# Substitutions in a minibinder against ribosomal protein uL6

The target is large ribosomal subunit protein uL6.

Target sequence: MRVLQKTESVPIPEGVKVHVNGKRVEVEGPLGKVEKDFSHARRISIRVEGNSVVVETFHATKKDYALVGTIASIINNMIIGVTKGYRYKLKIVYAHFPMSLKVEKDKIIIENFLGERGKRIAGIMPGAKVKIEKDDVIVEGIDLDAVAQTAANIHLATHLRGKRALSPHGREGTGPGILDGIYLYAIEHLK

Starting binder sequence: MRFKSVEEALNHPAFKELSKVLVEFLKKAFEILQNGFDEEEFIKAWNEYEEKEEKIEDKYENQ

In silico complex, binder last:
């Protein structure tokens, strides 16, 4: 079936303000503001109508149809971010070589991973905050993209490739691997 | 997949691809949480991530 028009609406809850200028969307709520630029979506219009953000295209190719949904989802995530926030919790896991993590303004320095003499580094995205509590690495903020990217950077900083790896979920058919690493174990909102 | 340094690994196309698919999973995990957490849906999303991760590693293992 061919669809020439596709429309998605994202409700704006009480306490949230959305400002749209062209394809730049700014969402403000109790926890702060986030902004995202959708200029890459050339055939997609975005506007505020009443208490909703409307994402729409009139020349829906298969790509444009998918982009409408994707952009609507991103805007909804921005609204949730400024109202509830985002937190990932990761666990520091090791068998024999206790890792040392040091949090700096824009990065985390990881030492002694598997006894390695070199350092492993994970970038902290602007808009994300990282706290170390015992064996827990807590990544939080209101910008889902920043928080998720930071959590991914931390996990991947100690990522072991191929058959050396053993995740908490394991790979079927491989022998015992190295479990050491920093792994997601919880997701939650700030509020 | 082998790298000569940590900095080379972080800038390698394989790492950038791995980062993208992991971020997609992490964002999906919150969608699942917000819609009333369904364990089957979470496991499905995790398995999809693992499939993509394995394909990326396989792609670069032969180079």
């Amino acid at each position: 079936m061919r669809v020439l028009q596709k429309t998605e609406s994202v409700p704006i809850p009480e306490g949230v303000k959305v400002h749209v200028n062209g394809k730049r969307v700014e969402v403000e709520g109790p926890l702060g503001k986030v902004e995202k630029d959708f200029s890459h979506a050339r055939r997609i219009s975005i506007r505020v109508e009443g208490n909703s953000v409307v994402v729409e295209t009139f020349h829906a190719t298969k790509k444009d149809y998918a982009l409408v949904g994707t952009i609507a989802s991103i805007i909804n995530n921005m609204i949730i971010g400024v109202t509830k926030g985002y937190r990932y919790k990761l666990k520091i896991v090791y068998a024999h070589f206790p890792m040392s993590l040091k949090v700096e303004k824009d990065k985390i320095i990881i030492e002694n991973f598997l006894g390695e003499r070199g350092k492993r580094i994970a970038g902290i995205m602007p808009g994300a905050k990282v706290k170390i509590e015992k064996d827990d690495v807590i990544v939080e903020g209101i910008d889902l993209d920043a928080v998720a990217q930071t959590a991914a950077n931390i996990h991947l900083a100690t990522h072991l490739r191929g058959k050396r790896a053993l995740s908490p979920h394991g790979r079927e058919g491989t022998g015992p691997g190295i479990l050491d690493g920093i792994y997601l174990y919880a997701i939650e909102h700030l509020k | 997949m082998r790298f000569k340094s940590v900095e080379e690994a972080l800038n390698h196309p394989a790492f950038k691809e791995l980062s993208k698919v992991l971020v997609e999973f992490l964002k999906k995990a919150f969608e699942i949480l917000q819609n009333g957490f369904d364990e089957e849906e979470f496991i499905k999303a995790w398995n999809e991530y693992e499939e993509k991760e394995e394909k990326i590693e396989d792609k670069y293992e032969n180079q």

Every structure and outcome here comes from computational prediction, not measurement.

## F15→Y/F30→M

Problem: On binder helix 2, F15 rests against target L156, while F30 contacts target Y86, R87, Y88, I187, E188 and H189. Is the binder predicted to bind better with F15→Y/F30→M?

Solution: Yes, better, and this variant becomes the current lead. Y15 keeps the L156 contact and hydrogen-bonds to target N153, while M30 lies against target Y86, Y88, L144 and E188. Either the added hydroxyl or methionine's flexibility could be responsible.

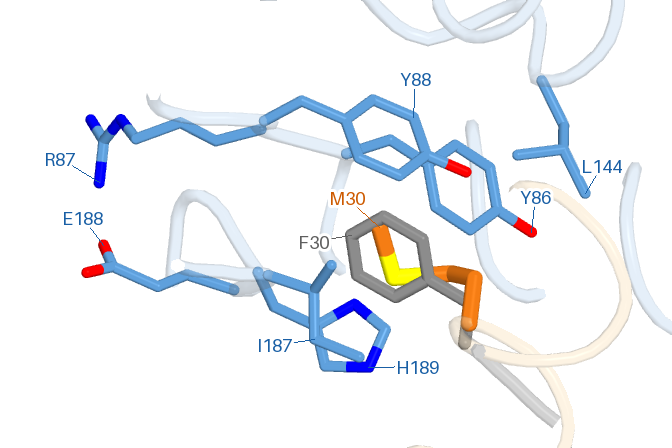
F30→M, with the old side chain gray, the new one orange, and target residues including Y86, Y88 and L144 blue. Throughout, dashed lines are the polar contacts of just the one model drawn; the text counts only contacts that most of the models share.

## L22→S/E61→L

Problem: Binder L22, on helix 2, sits against A152, H155 and L156 of a target helix. Binder loop residue E61 grazes target R161. Does L22→S/E61→L outperform the current lead in predicted binding?

Solution: No, it underperforms. S22 only brushes target A152 and L156, and L61 makes no lasting contact. Serine is probably too small and polar to cover this largely nonpolar patch.

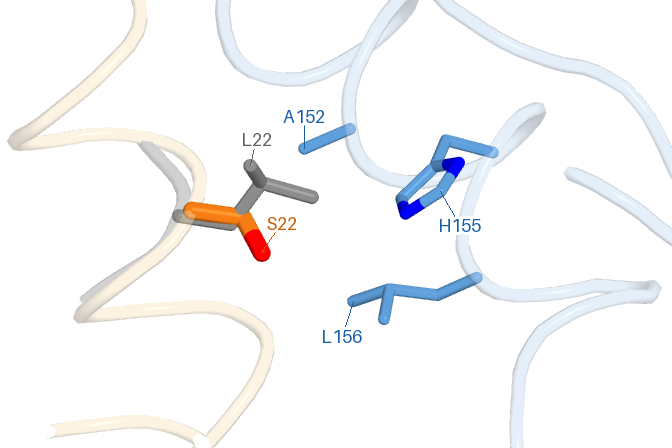
L22→S beside target A152, H155 and L156.

## L22→D/E57→A

Problem: Binder L22 covers target A152, H155 and L156. E57, on binder helix 3, forms a salt bridge with target R161 and hydrogen-bonds to target H159 and the G162 backbone. Does L22→D/E57→A leave predicted binding better or worse?

Solution: Far worse, with no reliable placement of the binder. Burying a charge at position 22 and removing glutamate's polar links could both be costly.

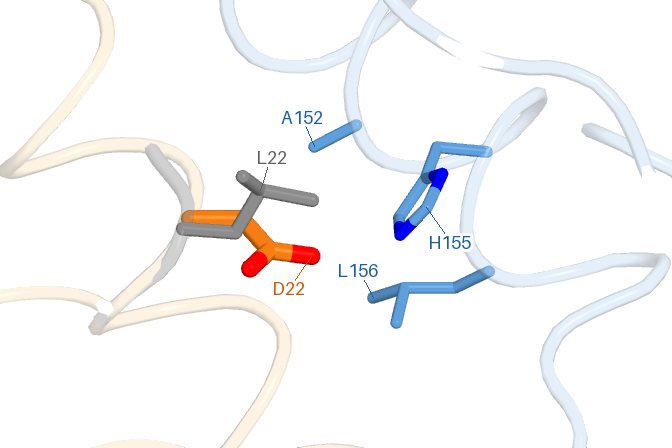
L22→D, overlaid on the earlier design's pose, with target A152, H155 and L156.

## L26→I/D58→Q

Problem: Binder L26, on helix 2, nestles among target Y88, A148, A151, A152 and L184, and its backbone hydrogen-bonds to Y88. D58, on binder helix 3, has no stable target contact. Does L26→I/D58→Q represent an improvement in modelled binding?

Solution: No, a large regression. I26 loses target L184 but keeps the other contacts, which hardly explains so large a drop. Isoleucine branches next to the backbone and may suit the helix or pocket less well.

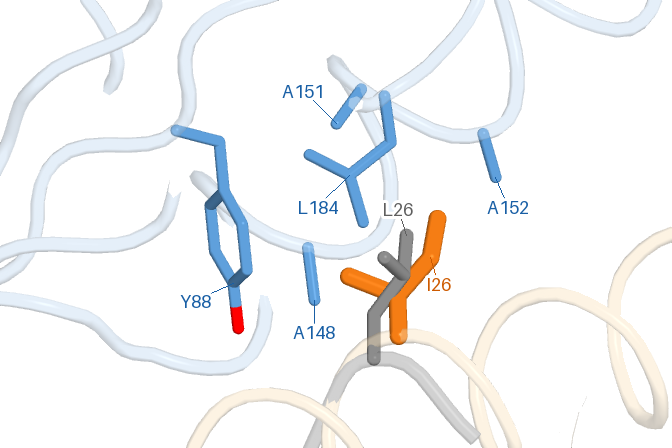
L26→I among target Y88, A148, A151, A152 and L184.

## L22→V/Y60→F

Problem: Binder L22 contacts target A152, H155 and L156, while Y60, on binder helix 3, skims target R161. Is L22→V/Y60→F expected to weaken the interaction?

Solution: Yes, the predicted interaction weakens. V22 keeps the same partners, but F60 has no regular contact, and binder E57 no longer packs against target R161. Valine's shorter reach or the missing tyrosine hydroxyl may account for the loss.

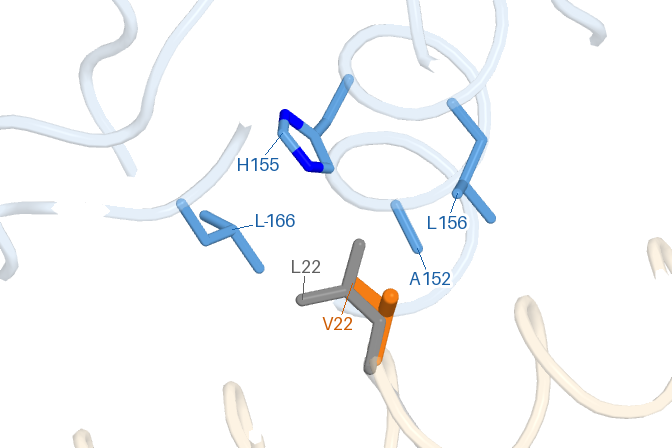
L22→V with target A152, H155, L156 and L166.

## R2→D/S19→I/A29→I

Problem: Binder loop residue R2 lies near the like-charged target R164. On binder helix 2, S19 hydrogen-bonds to target Q149, and A29 just reaches target I187. Is R2→D/S19→I/A29→I predicted to be a tighter or looser binder than the current lead?

Solution: Much looser, and no dependable pose emerges. D2 should relieve charge repulsion, but isoleucine cannot replace serine's hydrogen bond, and added bulk at 19 or 29 may crowd the interface.

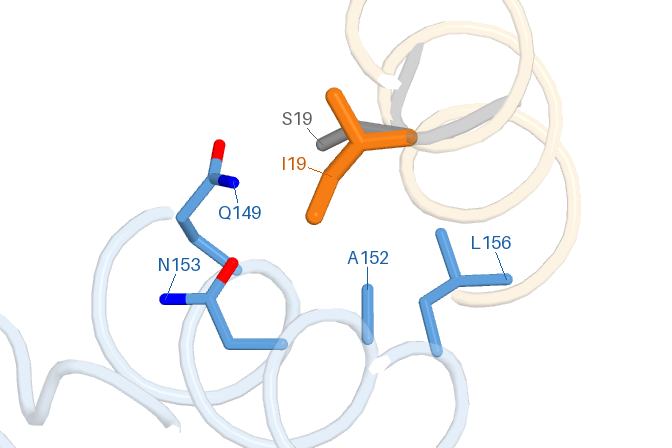
S19→I near target Q149, A152, N153 and L156.

## L18→W/Y60→E

Problem: Binder L18, on helix 2, leans on target L156, and binder Y60 lightly touches target R161. Is the binder predicted to bind better with L18→W/Y60→E?

Solution: No, far worse, and its position on the target becomes uncertain. Tryptophan may be too large for leucine's space, although the new charge at 60 could also contribute.

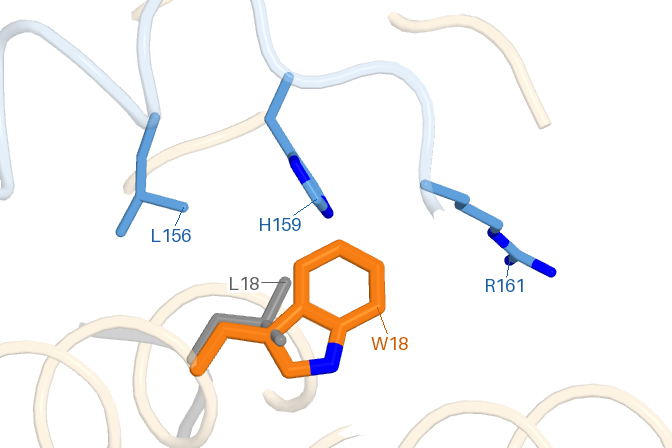
L18→W near target L156, H159 and R161.

## L22→Y/D58→S/E61→L

Problem: Binder L22 lies across target A152, H155 and L156. Binder D58 has no regular partner, and E61 grazes target R161. Does L22→Y/D58→S/E61→L outperform the current lead in computed binding?

Solution: No, they perform alike, so the lead stays. Y22 contacts target A152 and H155 but not L156, while S58 and L61 make no lasting contact. Tyrosine plausibly supplies nonpolar bulk that serine, aspartate and valine lack. Since E61→L is tolerated here, serine is the likelier cause of the L22→S/E61→L result.

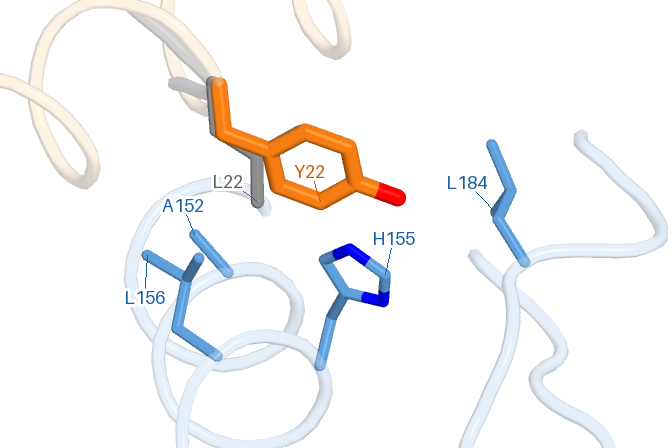
L22→Y beside target A152, H155, L156 and L184.

## M30→F/L33→R

Problem: On binder helix 2, M30 touches target Y86, Y88, L144 and E188, and L33 touches target I187, E188 and H189. Does M30→F/L33→R leave predicted binding better or worse?

Solution: Worse. The restored F30 adds target I187 and H189 to methionine's partners, while R33 retains only I187. Arginine may replace leucine's packing poorly, or the rigid ring may fit less well despite its wider reach.

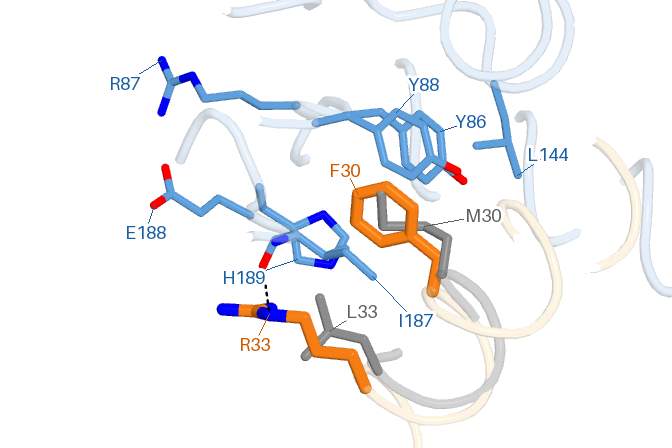
M30→F/L33→R with target Y86, Y88, L144, I187, E188 and H189.

## L26→D/Y60→W

Problem: Binder L26 occupies the pocket formed by target Y88, A148, A151, A152 and L184, while binder Y60 brushes target R161. Does L26→D/Y60→W represent an improvement in predicted binding?

Solution: No, a large regression, leaving no trustworthy pose. Aspartate would shed water to enter a nonpolar pocket with no countercharge, a likely penalty whatever W60 contributes.

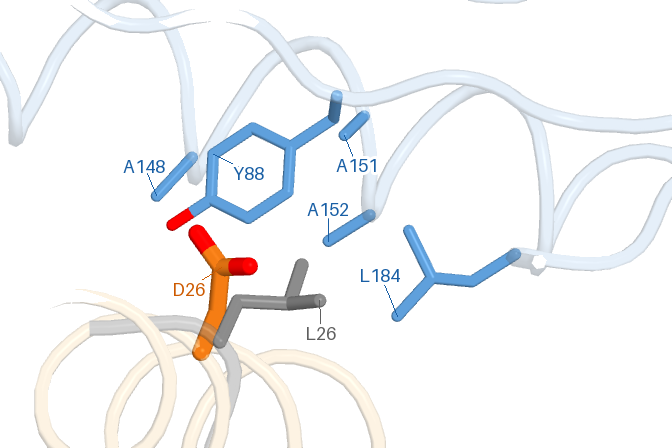
L26→D, overlaid on the earlier design's pose, among target Y88, A148, A151, A152 and L184.

## F3→W/L10→Q/D58→Y

Problem: Binder residues F3 in the opening loop, L10 on helix 1 and D58 on helix 3 all lack stable target contacts. Is F3→W/L10→Q/D58→Y expected to weaken the interaction?

Solution: No, the predicted interaction tightens, and this variant becomes the current lead. W3 rests against target R161, Q10 hydrogen-bonds to the backbone of target I121, and Y58 finds no consistent partner. A broad ring suits arginine's flat end and an amide suits exposed backbone, so either new contact may help.

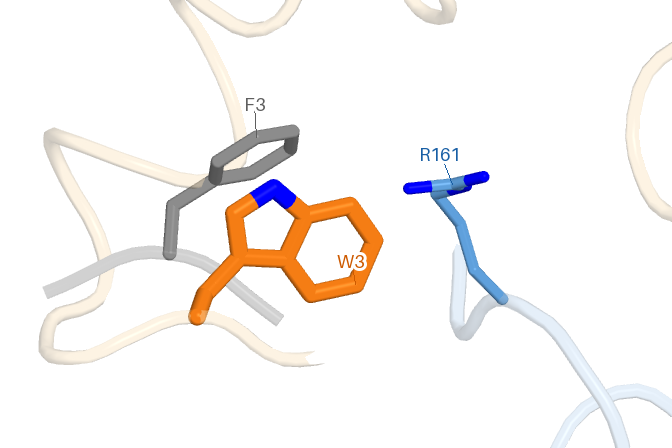
F3→W beside target R161.

## M30→N/Q34→F

Problem: Binder M30 now contacts target Y86, Y88, L144 and H189. Q34, a turn further along helix 2, contacts target I80 and H189. Is M30→N/Q34→F predicted to be a tighter or looser binder than the current lead?

Solution: Looser. N30 touches target Y86 and hydrogen-bonds to Y88, and F34 spreads over target I80, Y86, E188 and H189. However, the binder shifts: its L26 loses target A151, and its L33 loses target E188 and H189. The new contacts apparently fail to make up for the disturbed packing.

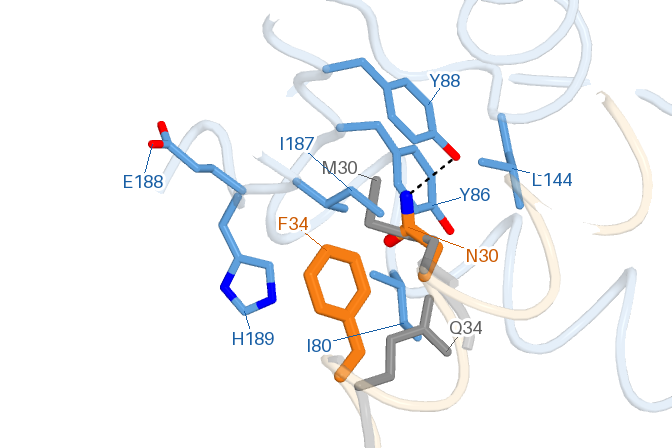
M30→N/Q34→F with target I80, Y86, Y88, L144, E188 and H189.

## Q10→E/K27→R/M30→K

Problem: Binder Q10 hydrogen-bonds to the target I121 backbone. K27, on binder helix 2, touches target L144 and forms a salt bridge with D145, while binder M30 contacts target Y86, Y88, L144 and H189. Is the binder predicted to bind better with Q10→E/K27→R/M30→K?

Solution: No, far worse, and the binder cannot be placed with confidence. E10 lacks glutamine's hydrogen-bond donor, R27 keeps the charge but changes shape, and K30 brings charge to a mostly nonpolar patch. Any of these could contribute.

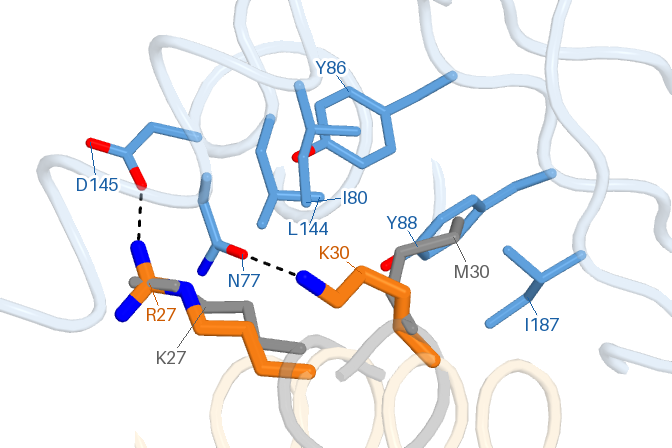
K27→R/M30→K near target Y86, Y88, L144 and D145.

## A9→Q/Q34→N

Problem: A9, on binder helix 1, makes no lasting target contact, and binder Q34 rests on target I80 and H189. Does A9→Q/Q34→N outperform the current lead in modelled binding?

Solution: Yes, it outperforms the current lead and replaces it. Q9 hydrogen-bonds to target R120, while N34 keeps target I80 and hydrogen-bonds to N77, Y86 and H189. Binder H12 and A14 now meet target R161, and binder Y15 trades target L156 for a hydrogen bond to the H159 backbone. A longer side chain at 9 and a shorter one at 34 may each place an amide within bonding distance.

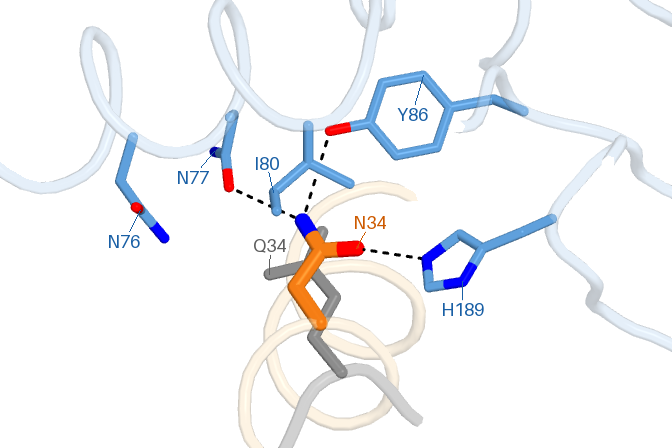
Q34→N among target N76, N77, I80, Y86 and H189.

## L26→Y/N34→S

Problem: Binder L26 contacts target Y88, A148, A151, A152 and L184. Binder N34 touches target I80 and hydrogen-bonds to N77, Y86 and H189. Does L26→Y/N34→S leave predicted binding better or worse?

Solution: Neither; it looks about equal, and the current lead stays. Y26 keeps all its target partners except A148, while S34 keeps only target I80 and the H189 bond. The pocket seems to accept an aromatic ring. The lost hydrogen bonds may matter little, or the substitutions may offset each other.

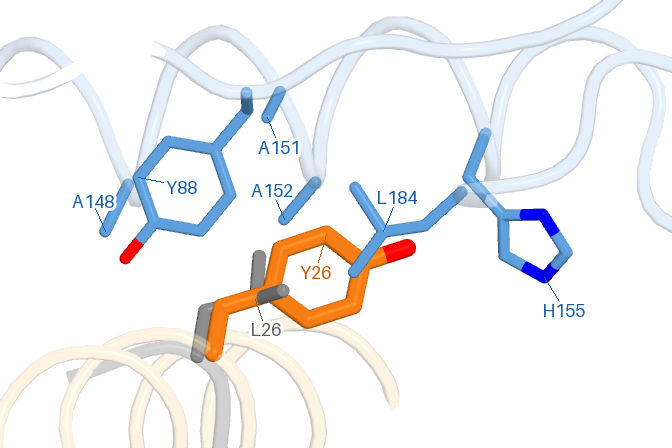
L26→Y among target Y88, A148, A151, A152, H155 and L184.

## The final design and what the target wants

The best design carries F3→W/A9→Q/L10→Q/F15→Y/F30→M/Q34→N/D58→Y and is predicted to bind far better than the start, in a confidently modelled complex.

Final binder sequence: MRWKSVEEQQNHPAYKELSKVLVEFLKKAMEILNNGFDEEEFIKAWNEYEEKEEKIEYKYENQ

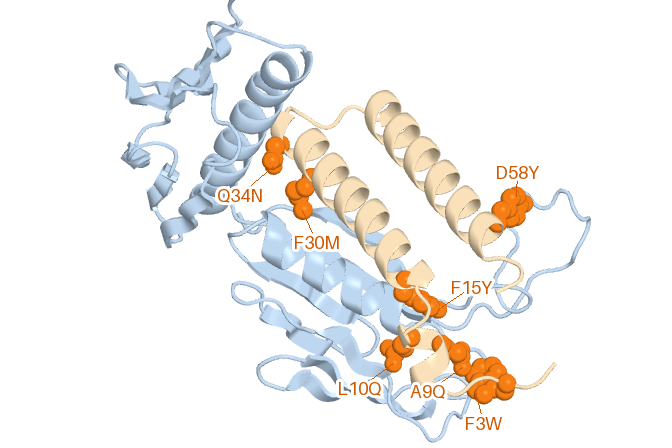
The final complex, with the target pale blue, the binder pale orange and side chains that differ from the start as orange spheres.

Because substitutions come in groups, preferences at single positions are inferences. The predictions favor a largely nonpolar face on binder helix 2: leucine at 18, 22, 26 and 33, and methionine at 30. This face covers the target helix from L144 to L156 and the strands around Y88 and I187. Tyrosine appears tolerated at binder positions 22 and 26.

Around that core, they favor polar partners: binder S19 for target Q149, K27 for target D145, and E57 for target H159 and R161. Amides at binder positions 9, 10 and 34 and tyrosine at 15 add hydrogen bonds in the improved variants.

The predictions disfavor variants with charge at binder positions 22, 26, 30 or 33, smaller residues at 22, isoleucine at 26, or extra bulk at 18 or 19.